# Mutating a nanobody against a FaeA/PapI family regulator, one candidate at a time

Target, a FaeA/PapI family transcriptional regulator from Enterobacteriaceae: MTSLFNMIDANRDNLSNSSGSILQGKMHTVLMVVCGAGEEGLTTREIAELSDMSVYAARNWLLKLEEEGHIYKSSRPRNTTWHVILR

Starting binder, a 121-residue nanobody: QVQLQESGGGLVQAGGSLRLSCAASGRTDGIGVLGWFRQAPGTEREFVAAIFRSGGVTYYADSVKGRFTISIDKAKNTVYLQMNSLKPEDTAVYYCAAIAKLPSGRYSRYWGQGTQVTVSS

Co-folded model of the target and the binder:
């Protein structure tokens, strides 16, 4: 991922407006996968498989999506699942 | 399984419009989200837009925001991409995609075969 996120920040106010924060194609692919799940959510491994990427790459995108306020994680005693924040 | 069939691609001049359709068939009850991706020669497939099957919530790539509109006819299990103010850089094969929960409880991702959109200057 080259400088695409920097371009979003520098030339648009979408990053200062959390509702308008839109990130590049691979991050949106991960977001779409999370959006496809029901209330049970998906684990990072499930998201990686559905996004056709490594668990490491998927985790990095999920952390960025969480930081941007698009998703949240729910930690049950046995596993962590990712869920869309609906607004 | 889910089968996805795109239609509506073609040749259009810059500034023109096209509407793509993607009909979902088969085990469609488990579909939670549908969307569009595109791939130009020599590039990776990139996200364009997505919509919850329930409707109402949409996401767009920055490059198409304000020009493209995704919508869904839930009764027909058909998603649309209205493409306005088309530019030569929108030239690509457009793929429909869906994420669906199977009867087993597992999730799967499905792709259509793609439809060509060519925008001439």
């Amino acid at each position: 991922m080259t400088s695409l996120f920097n371009m979003i920040d520098a030339n648009r106010d979408n990053l200062s407006n959390s509702s308008g924060s839109i990130l590049q194609g691979k991050m949106h692919t991960v977001l779409m996968v999370v959006c496809g799940a029901g209330e049970e959510g998906l684990t990072t491994r499930e998201i990686a498989e559905l996004s056709d990427m490594s668990v490491y790459a998927a985790r990095n995108w999920l952390l960025k999506l969480e930081e941007e306020g698009h998703i949240y994680k729910s930690s049950r005693p046995r596993n962590t699942t990712w869920h869309v924040i609906l607004r | 399984q889910v089968q996805l069939q795109e239609s509506g691609g073609g040749l259009v001049q810059a500034g023109g419009s096209l509407r793509l359709s993607c009909a979902a068939s088969g085990r469609t009850d488990g579909i939670g989200v549908l969307g569009w991706f595109r791939q130009a020669p020599g590039t990776e497939r990139e996200f364009v837009a997505a919509i919850f099957r329930s409707g109402g919530v949409t996401y767009y790539a920055d490059s198409v925001k304000g020009r493209f509109t995704i919508s869904i006819d839930k009764a027909k299990n058909t998603v649309y991409l209205q493409m306005n103010s088309l530019k030569p850089e929108d030239t690509a094969v457009y793929y429909c995609a869906a994420i669906a929960k199977l009867p087993s409880g597992r999730y799967s991702r499905y792709w259509g075969q793609g439809t060509q959109v060519t925008v001439s200057s």

Numbering is sequential along each chain, not an antibody scheme. The structures and the binding outcomes here are all computed; nothing was measured.

The site on the target centers on a helix carrying M32, V33, C35 and G36. Around it lie K26 and H28 on one side, the loop residues A37, G38, E40 and L42 with helical L50 on another, and V84 and L86 near the end of the chain. It is a largely nonpolar surface with a few charges at its edges. In the starting model, the binder's V33, F47 and A50 cover M32, F52 reaches C35, V84 and L86, Y107 sits among A37, E40, L42 and L50, and K101 pairs with E40.

Each candidate below is built on the parent, meaning the best design so far.

## 1. Y107N, S108E

The Y107N, S108E variant, set against the parent, is predicted to be a much weaker binder of the target. Both residues are in CDR3. In the parent, Y107 packs against A37, E40, L42 and L50 and hydrogen-bonds to E40 and to the backbone of G38, while S108 only grazes L50. The mutant complex has no reliable placement, so its new contacts can't be read. Asparagine has no aromatic ring to fill that nonpolar pocket, which may be the cause, but S108E adds a charge at the same time. The parent stays.

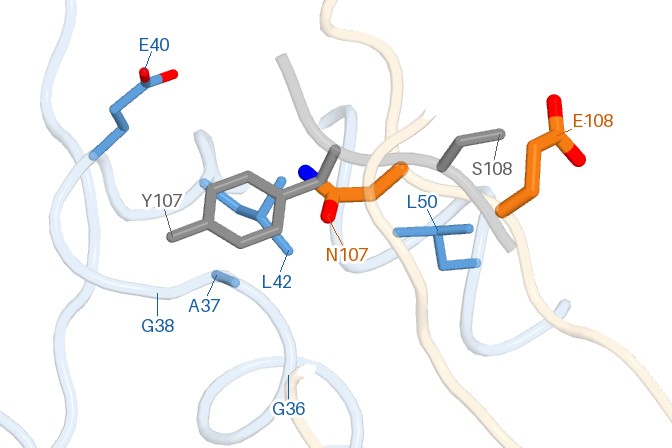
Close-up of Y107N and S108E, old side chains gray, new ones orange, with target residues including E40, L42 and L50 in blue. Throughout, dashed lines are the polar contacts of just the one model drawn; the text follows the consensus of the predictions, so the two can differ.

## 2. L34I, Y107I, S108I

L34I, Y107I, S108I: a far worse binder, by prediction. L34, in CDR1, makes only light contact with M32, so the larger stake is again Y107 and its hydrogen bonds to E40 and the G38 backbone. Isoleucine is greasy enough for L42 and L50 but cannot hydrogen-bond through its side chain, a plausible reason for the drop. The model settles on no dependable pose, and three mutations came together, so the blame can't be assigned. The parent is unchanged.

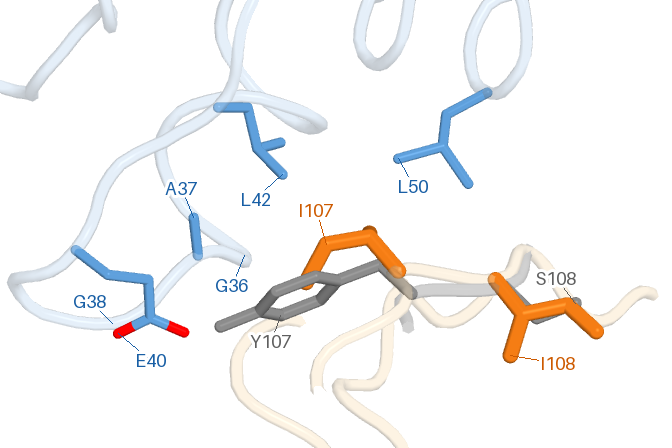
Close-up of Y107I and S108I laid onto the earlier design's pose, with G38, E40, L42 and L50 among the target residues.

## 3. L34W, I99V, Y107F

Following L34W, I99V and Y107F, the modelled binder–target complex shows severely impaired binding. I99, in CDR3, packs against V33 and G36 in the parent. Y107F is the telling one to look at: phenylalanine keeps the ring but loses the ability to hydrogen-bond to E40 and G38. That hints that the ring alone is not enough, though the other two mutations cloud the reading and the predicted pose is not trustworthy. The parent carries on.

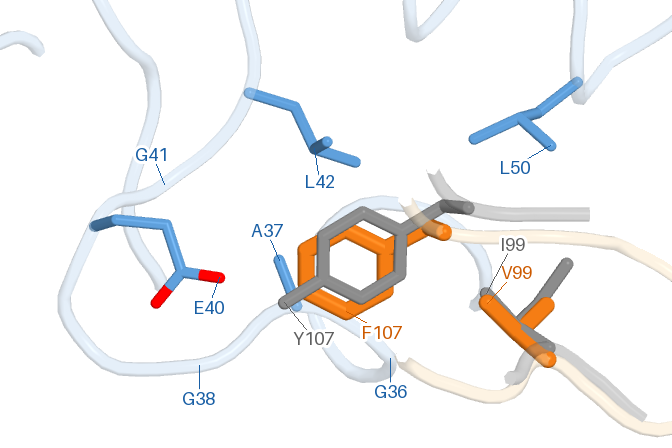
Close-up of Y107F and I99V laid onto the earlier design's pose, with G36, G38, E40 and L42 among the target residues.

## 4. V33M, K101R

Within the binder, the V33M and K101R change is predicted to decrease its affinity for the target greatly. V33, in CDR1, lies against M32, C35 and G36. K101, in CDR3, forms a salt bridge with E40. Arginine keeps the positive charge, so charge loss can't explain this result. Methionine is longer than valine, and crowding against the helix is a reasonable suspicion, but the variant has no confident placement to confirm it. The parent stays in place.

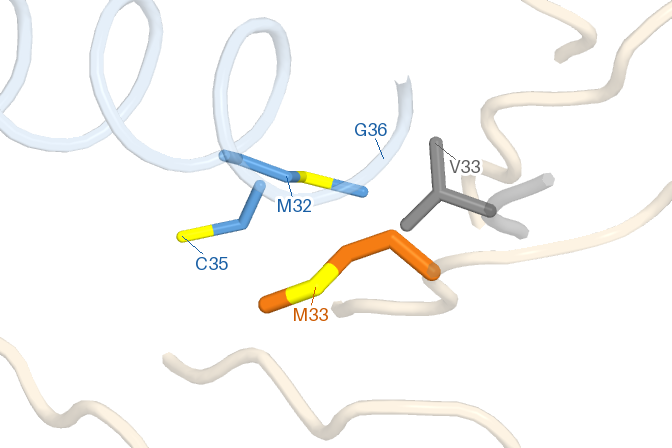
Close-up of V33M beside target residues M32, C35 and G36.

## 5. G32V, I99V

A change is made to the binder: G32V plus I99V. The predicted outcome for binding is a steep decline. G32, in CDR1, just brushes C35 and G36, and I99 packs against V33 and G36. I99V only trims a side chain, whereas G32V adds one where there was none, so extra bulk near the helix may be the trouble. The two aren't separated, and the complex can't be placed with confidence. The parent is kept.

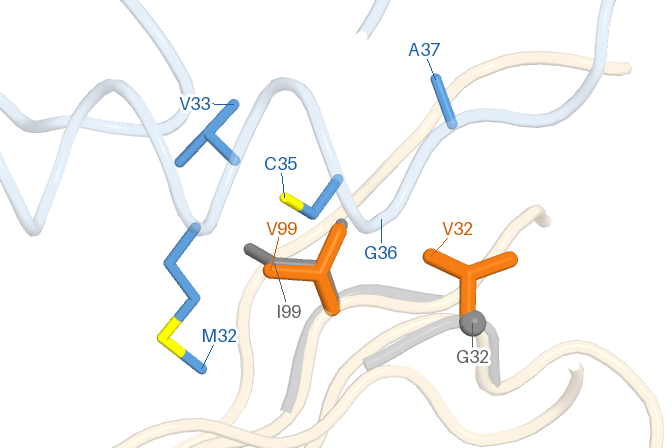
Close-up of G32V and I99V laid onto the earlier design's pose, near M32, V33, C35 and G36.

## 6. V33S, Y59H, R109A

The V33S, Y59H, R109A variant, set against the parent, is predicted to be a stronger binder of the target. S33 trades valine's nonpolar packing for hydrogen bonds to the backbone of M32 and G36. In CDR2, H59 keeps L31 but drops C35. In CDR3, A109 gives up R109's hydrogen bond to the L50 backbone and most of its contact there. The binder also shifts on the target, and Y107 loses its bond to the G38 backbone. A small polar residue suits exposed helix backbone, which may help at 33, but the gain belongs to all three together. This becomes the new parent.

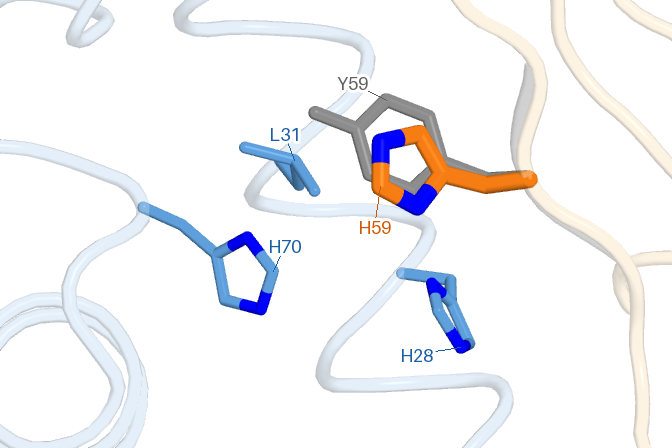
Close-up of Y59H, the old binder laid onto the new pose, with H28, L31 and H70 of the target.

## 7. V57Y, S108G

V57Y, S108G: a better binder, by prediction. V57, in CDR2, has no lasting target contact. Y57 packs against L31, C35 and V84 and hydrogen-bonds to H70. Nearby, H59 gains a hydrogen bond to H28 and contact with M32, and Y60 bonds to H28 through its own backbone. G108 makes only slight contact with T2 and L50. The large aromatic ring filling an unused nonpolar patch is the likely source of the gain, though S108G came with it. This is now the parent.

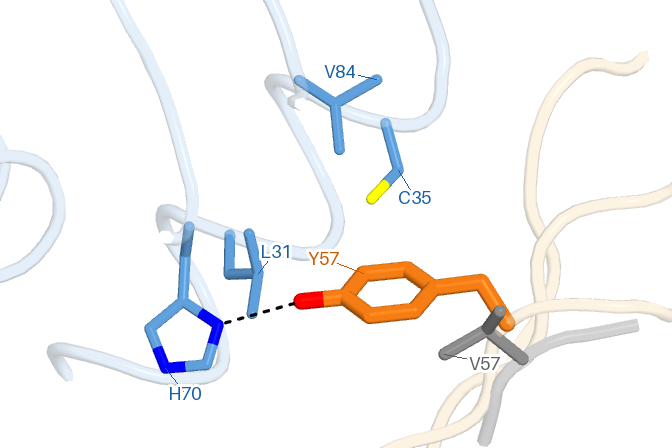
Close-up of V57Y with target residues L31, C35, H70 and V84.

## 8. L34W, Y57S, H59L

Following L34W, Y57S and H59L, the modelled binder–target complex shows essentially unchanged binding. S57 gives up L31, C35, V84 and H70 and meets M1 instead. L59 keeps H28 and L31 but loses the hydrogen bond to H28 and the contact with M32. W34 touches M32 as lightly as leucine did. The pose moves: F52 now reaches M32, while S33 loses C35 and its bond to the G36 backbone. The contacts don't clearly explain why these losses cost nothing. With no gain, the parent stays.

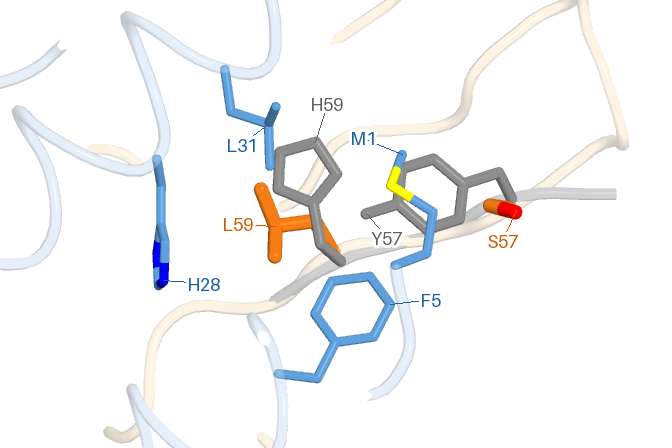
Close-up of Y57S and H59L, the old binder laid onto the new pose, with M1, F5, H28 and L31 of the target.

## 9. I31V, F52K, G55R

Within the binder, the I31V, F52K and G55R change is predicted to increase its affinity for the target. In CDR2, K52 still packs against C35 and L86, adds V84, and hydrogen-bonds to the backbone of C35 and A37, which F52 could not do through its side chain. R55 packs against L86, where G55 had no steady contact. V31, in CDR1, touches nothing lasting, as before. Y107 regains its bond to the G38 backbone. Long side chains that both pack and carry polar ends probably suit this mixed surface, but K52 and R55 aren't tested apart. The variant becomes the parent.

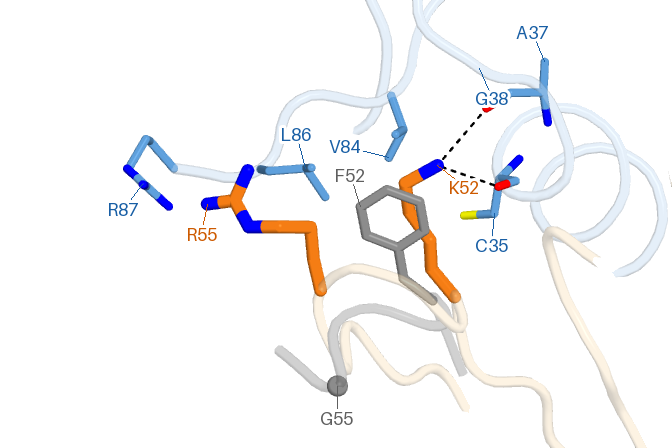
Close-up of F52K and G55R, with C35, A37, V84, L86 and R87 among the target residues.

## 10. Y57F, Y107Q, G108I

A change is made to the binder: Y57F, Y107Q and G108I. The predicted outcome for binding is a large decline. In this parent, Y57 packs against L31, C35, V84 and L86, and Y107 holds A37, E40, L42 and L50 with hydrogen bonds to E40 and G38. Glutamine can hydrogen-bond but has no ring, so losing the aromatic at 107 is a fair suspect. G108I also adds bulk, and no credible pose emerges to settle it. The parent remains.

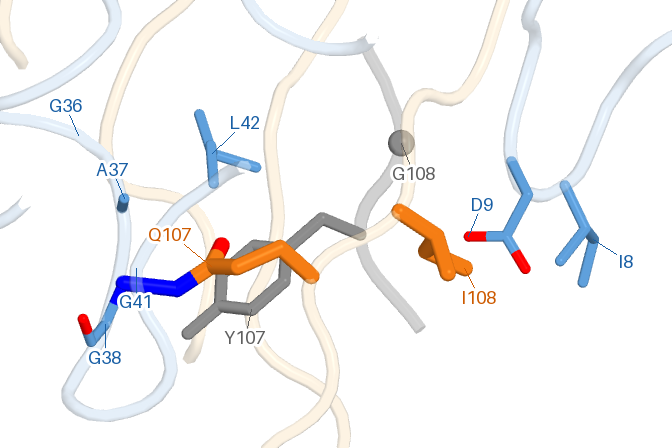
Close-up of Y107Q and G108I, with D9, A37, G38 and L42 among the target residues.

## 11. G32F, L34V, A50G

The G32F, L34V, A50G variant, set against the parent, is predicted to be a much weaker binder of the target. G32 lies lightly along C35 and G36, L34 makes slight contact with M32, and A50, in CDR2, packs against M32. Phenylalanine puts a large ring where glycine had no side chain, while A50G removes a methyl group from M32. Crowding at 32 seems the likelier problem, but that is inference: the mutations aren't isolated and the docking is uncertain. The parent is retained.

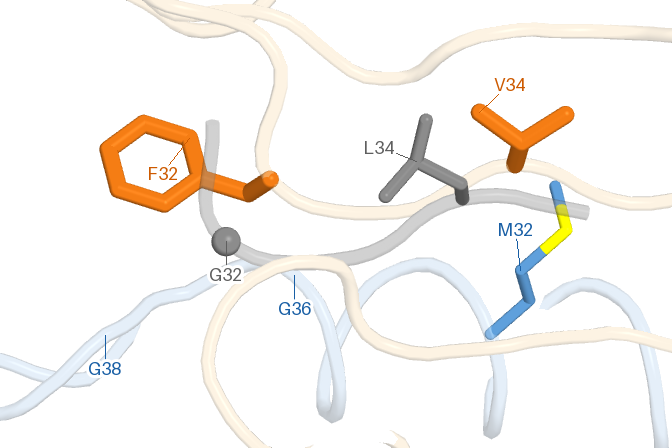
Close-up of G32F and L34V near target residues M32, G36 and G38.

## 12. Y57H, A97S, A98G

Y57H, A97S, A98G: a worse binder, by prediction, though not a collapse. H57 keeps L86 and gains a hydrogen bond to the R87 backbone, but loses L31, C35 and V84. At the base of CDR3, S97 and G98 keep the same faint contacts as the alanines, with M32 and, for 97, L4. Histidine's smaller, more polar ring covers less nonpolar surface, a likely reason, although candidate 8 shows that losses at 57 can be absorbed when the pose moves. The parent holds.

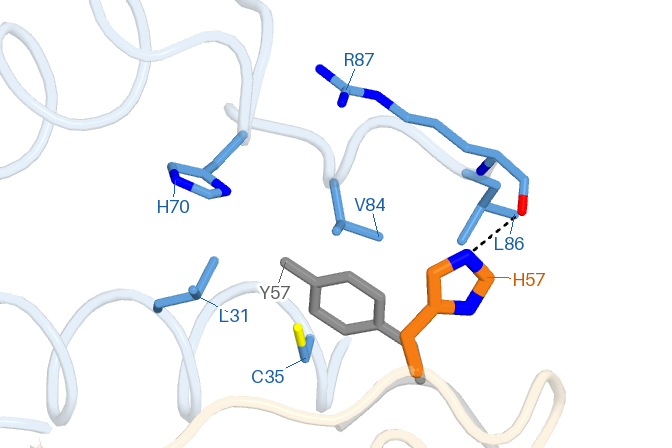
Close-up of Y57H, with L31, C35, V84, L86 and R87 among the target residues.

## 13. S33Q, I99M, A109K

Following S33Q, I99M and A109K, the modelled binder–target complex shows severely impaired binding. S33 hydrogen-bonds to the backbone of M32 and G36 and packs against C35, I99 sits on L4, V33 and G36, and A109 rests against S3 and L4. All three replacements are longer, and lysine brings a charge beside L4. Glutamine is still polar, so size looks a better explanation than polarity at 33. Without a firm pose, the three can't be told apart. The parent stands.

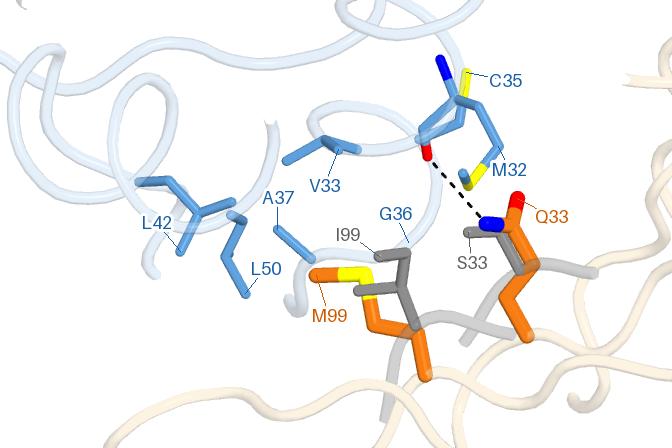
Close-up of S33Q and I99M, with M32, V33, C35 and G36 among the target residues.

## 14. L34F, I99V

Within the binder, the L34F and I99V change is not predicted to alter its affinity for the target appreciably. F34 touches M32 as slightly as leucine did. V99 keeps V33 and G36 but lets go of L4, and F47, in the framework, loses M32. These are modest nonpolar losses that the rest of the interface apparently tolerates. The result also suggests that I99V alone wasn't what sank candidates 3 and 5, though the parent differed then. The parent is not replaced.

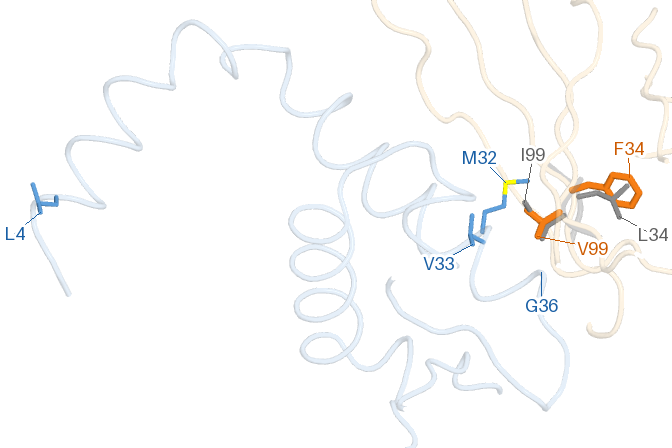
Close-up of L34F and I99V with target residues L4, M32, V33 and G36.

## 15. Y57N, I99V, K101G

A change is made to the binder: Y57N, I99V and K101G. The predicted outcome for binding is a large decline. This time the contacts are readable. N57 only skims L86 and R87, having lost L31, C35 and V84. G101 touches nothing steadily, so the salt bridge with E40 is gone. V99 exchanges L4 for M32, and H59 loses M32 as the pose shifts. Since I99V is tolerated in candidate 14, the lost ring and lost charge are the likelier causes, in unknown proportion. The parent stays.

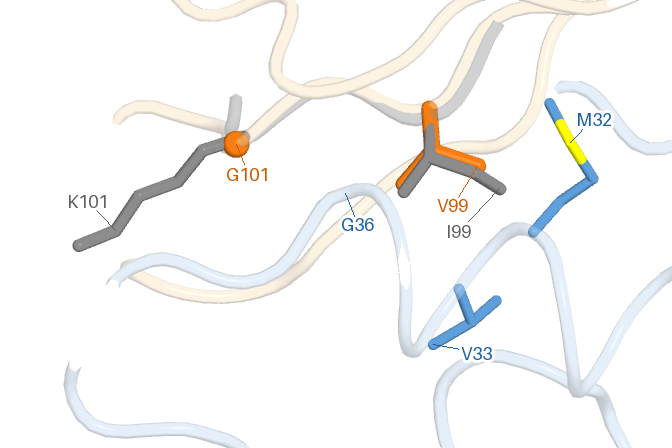
Close-up of I99V and K101G, the old binder laid onto the new pose, with M32, V33 and G36 of the target.

## 16. Y57H, I99Y, G108Y

The Y57H, I99Y, G108Y variant, set against the parent, is predicted to be a much weaker binder of the target. I99 fits against L4, V33 and G36, and G108 only skirts L50. Two tyrosines add considerable bulk to CDR3, while histidine shrinks the ring at 57. The drop is larger than with Y57H in candidate 12, so the added bulk is a reasonable suspect, but the partners differ and no pose is well supported. The parent is unchanged.

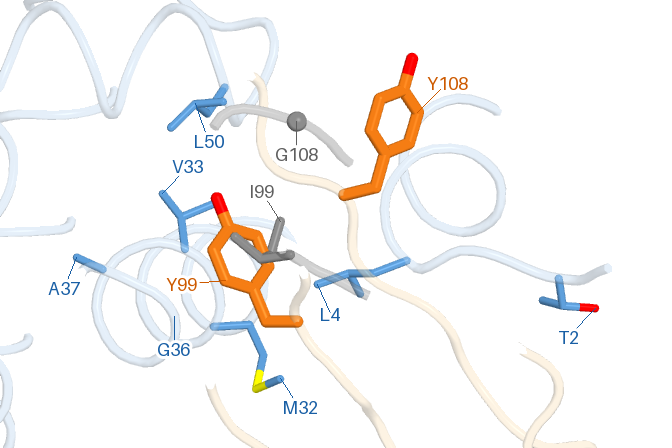
Close-up of I99Y and G108Y, with L4, V33, G36 and L50 among the target residues.

## 17. S33F, R55Y

S33F, R55Y: a far worse binder, by prediction. Phenylalanine cannot make S33's hydrogen bonds to the backbone of M32 and G36, and it is far larger. R55Y replaces a residue whose one listed contact is L86. The loss at 33 looks the more serious, as an inference, since the complex has no settled pose and the pair isn't split. The parent survives.

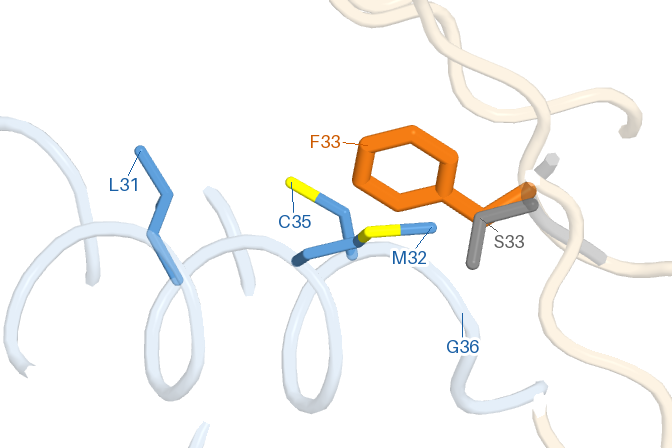
Close-up of S33F with target residues L31, M32, C35 and G36.

## The final design

The overall best is the candidate 9 design, which carries I31V, V33S, F52K, G55R, V57Y, Y59H, S108G and R109A. It is predicted to bind far better than the start.

Final binder: QVQLQESGGGLVQAGGSLRLSCAASGRTDGVGSLGWFRQAPGTEREFVAAIKRSRGYTHYADSVKGRFTISIDKAKNTVYLQMNSLKPEDTAVYYCAAIAKLPSGRYGAYWGQGTQVTVSS

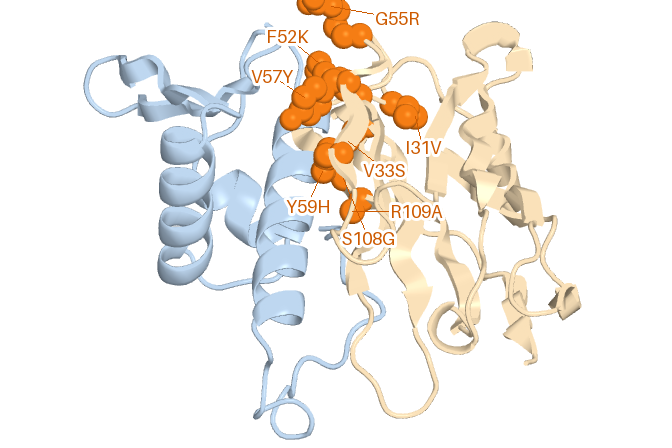
The whole final complex, target pale blue and binder pale orange, with side chains that differ from the start as orange spheres.

## What this target wants from a binder

The predictions favor a small polar residue at 33, against the target's M32, C35 and G36. Serine is in the winning design, while methionine, glutamine and phenylalanine all come with large losses. Glycine at 32 also looks worth keeping, since valine and phenylalanine both fare badly there, always with partners.

At 107, keep tyrosine. Asparagine, isoleucine, phenylalanine and glutamine each appear in a much weaker candidate, which fits a need for both the ring and the hydrogen bonds to E40 and G38. None was tried alone.

In CDR2, the predictions favor lysine at 52 and arginine at 55 for the C35, V84 and L86 patch, and a large aromatic at 57. Tyrosine is the best seen at 57, but serine there, with other mutations, cost nothing. Histidine at 59 is good without being clearly essential.

At 101, a positive charge facing E40 is sensible, but arginine's poor showing alongside V33M means lysine is the safer choice. At 99, stay with a mid-sized nonpolar residue: valine can be tolerated, while methionine and tyrosine appear only in failures. Keep 108 and 109 small. Position 34 is forgiving, taking phenylalanine or tryptophan without a predicted penalty in some settings.

Above all, avoid bulk against the M32–G36 helix and avoid disturbing Y107.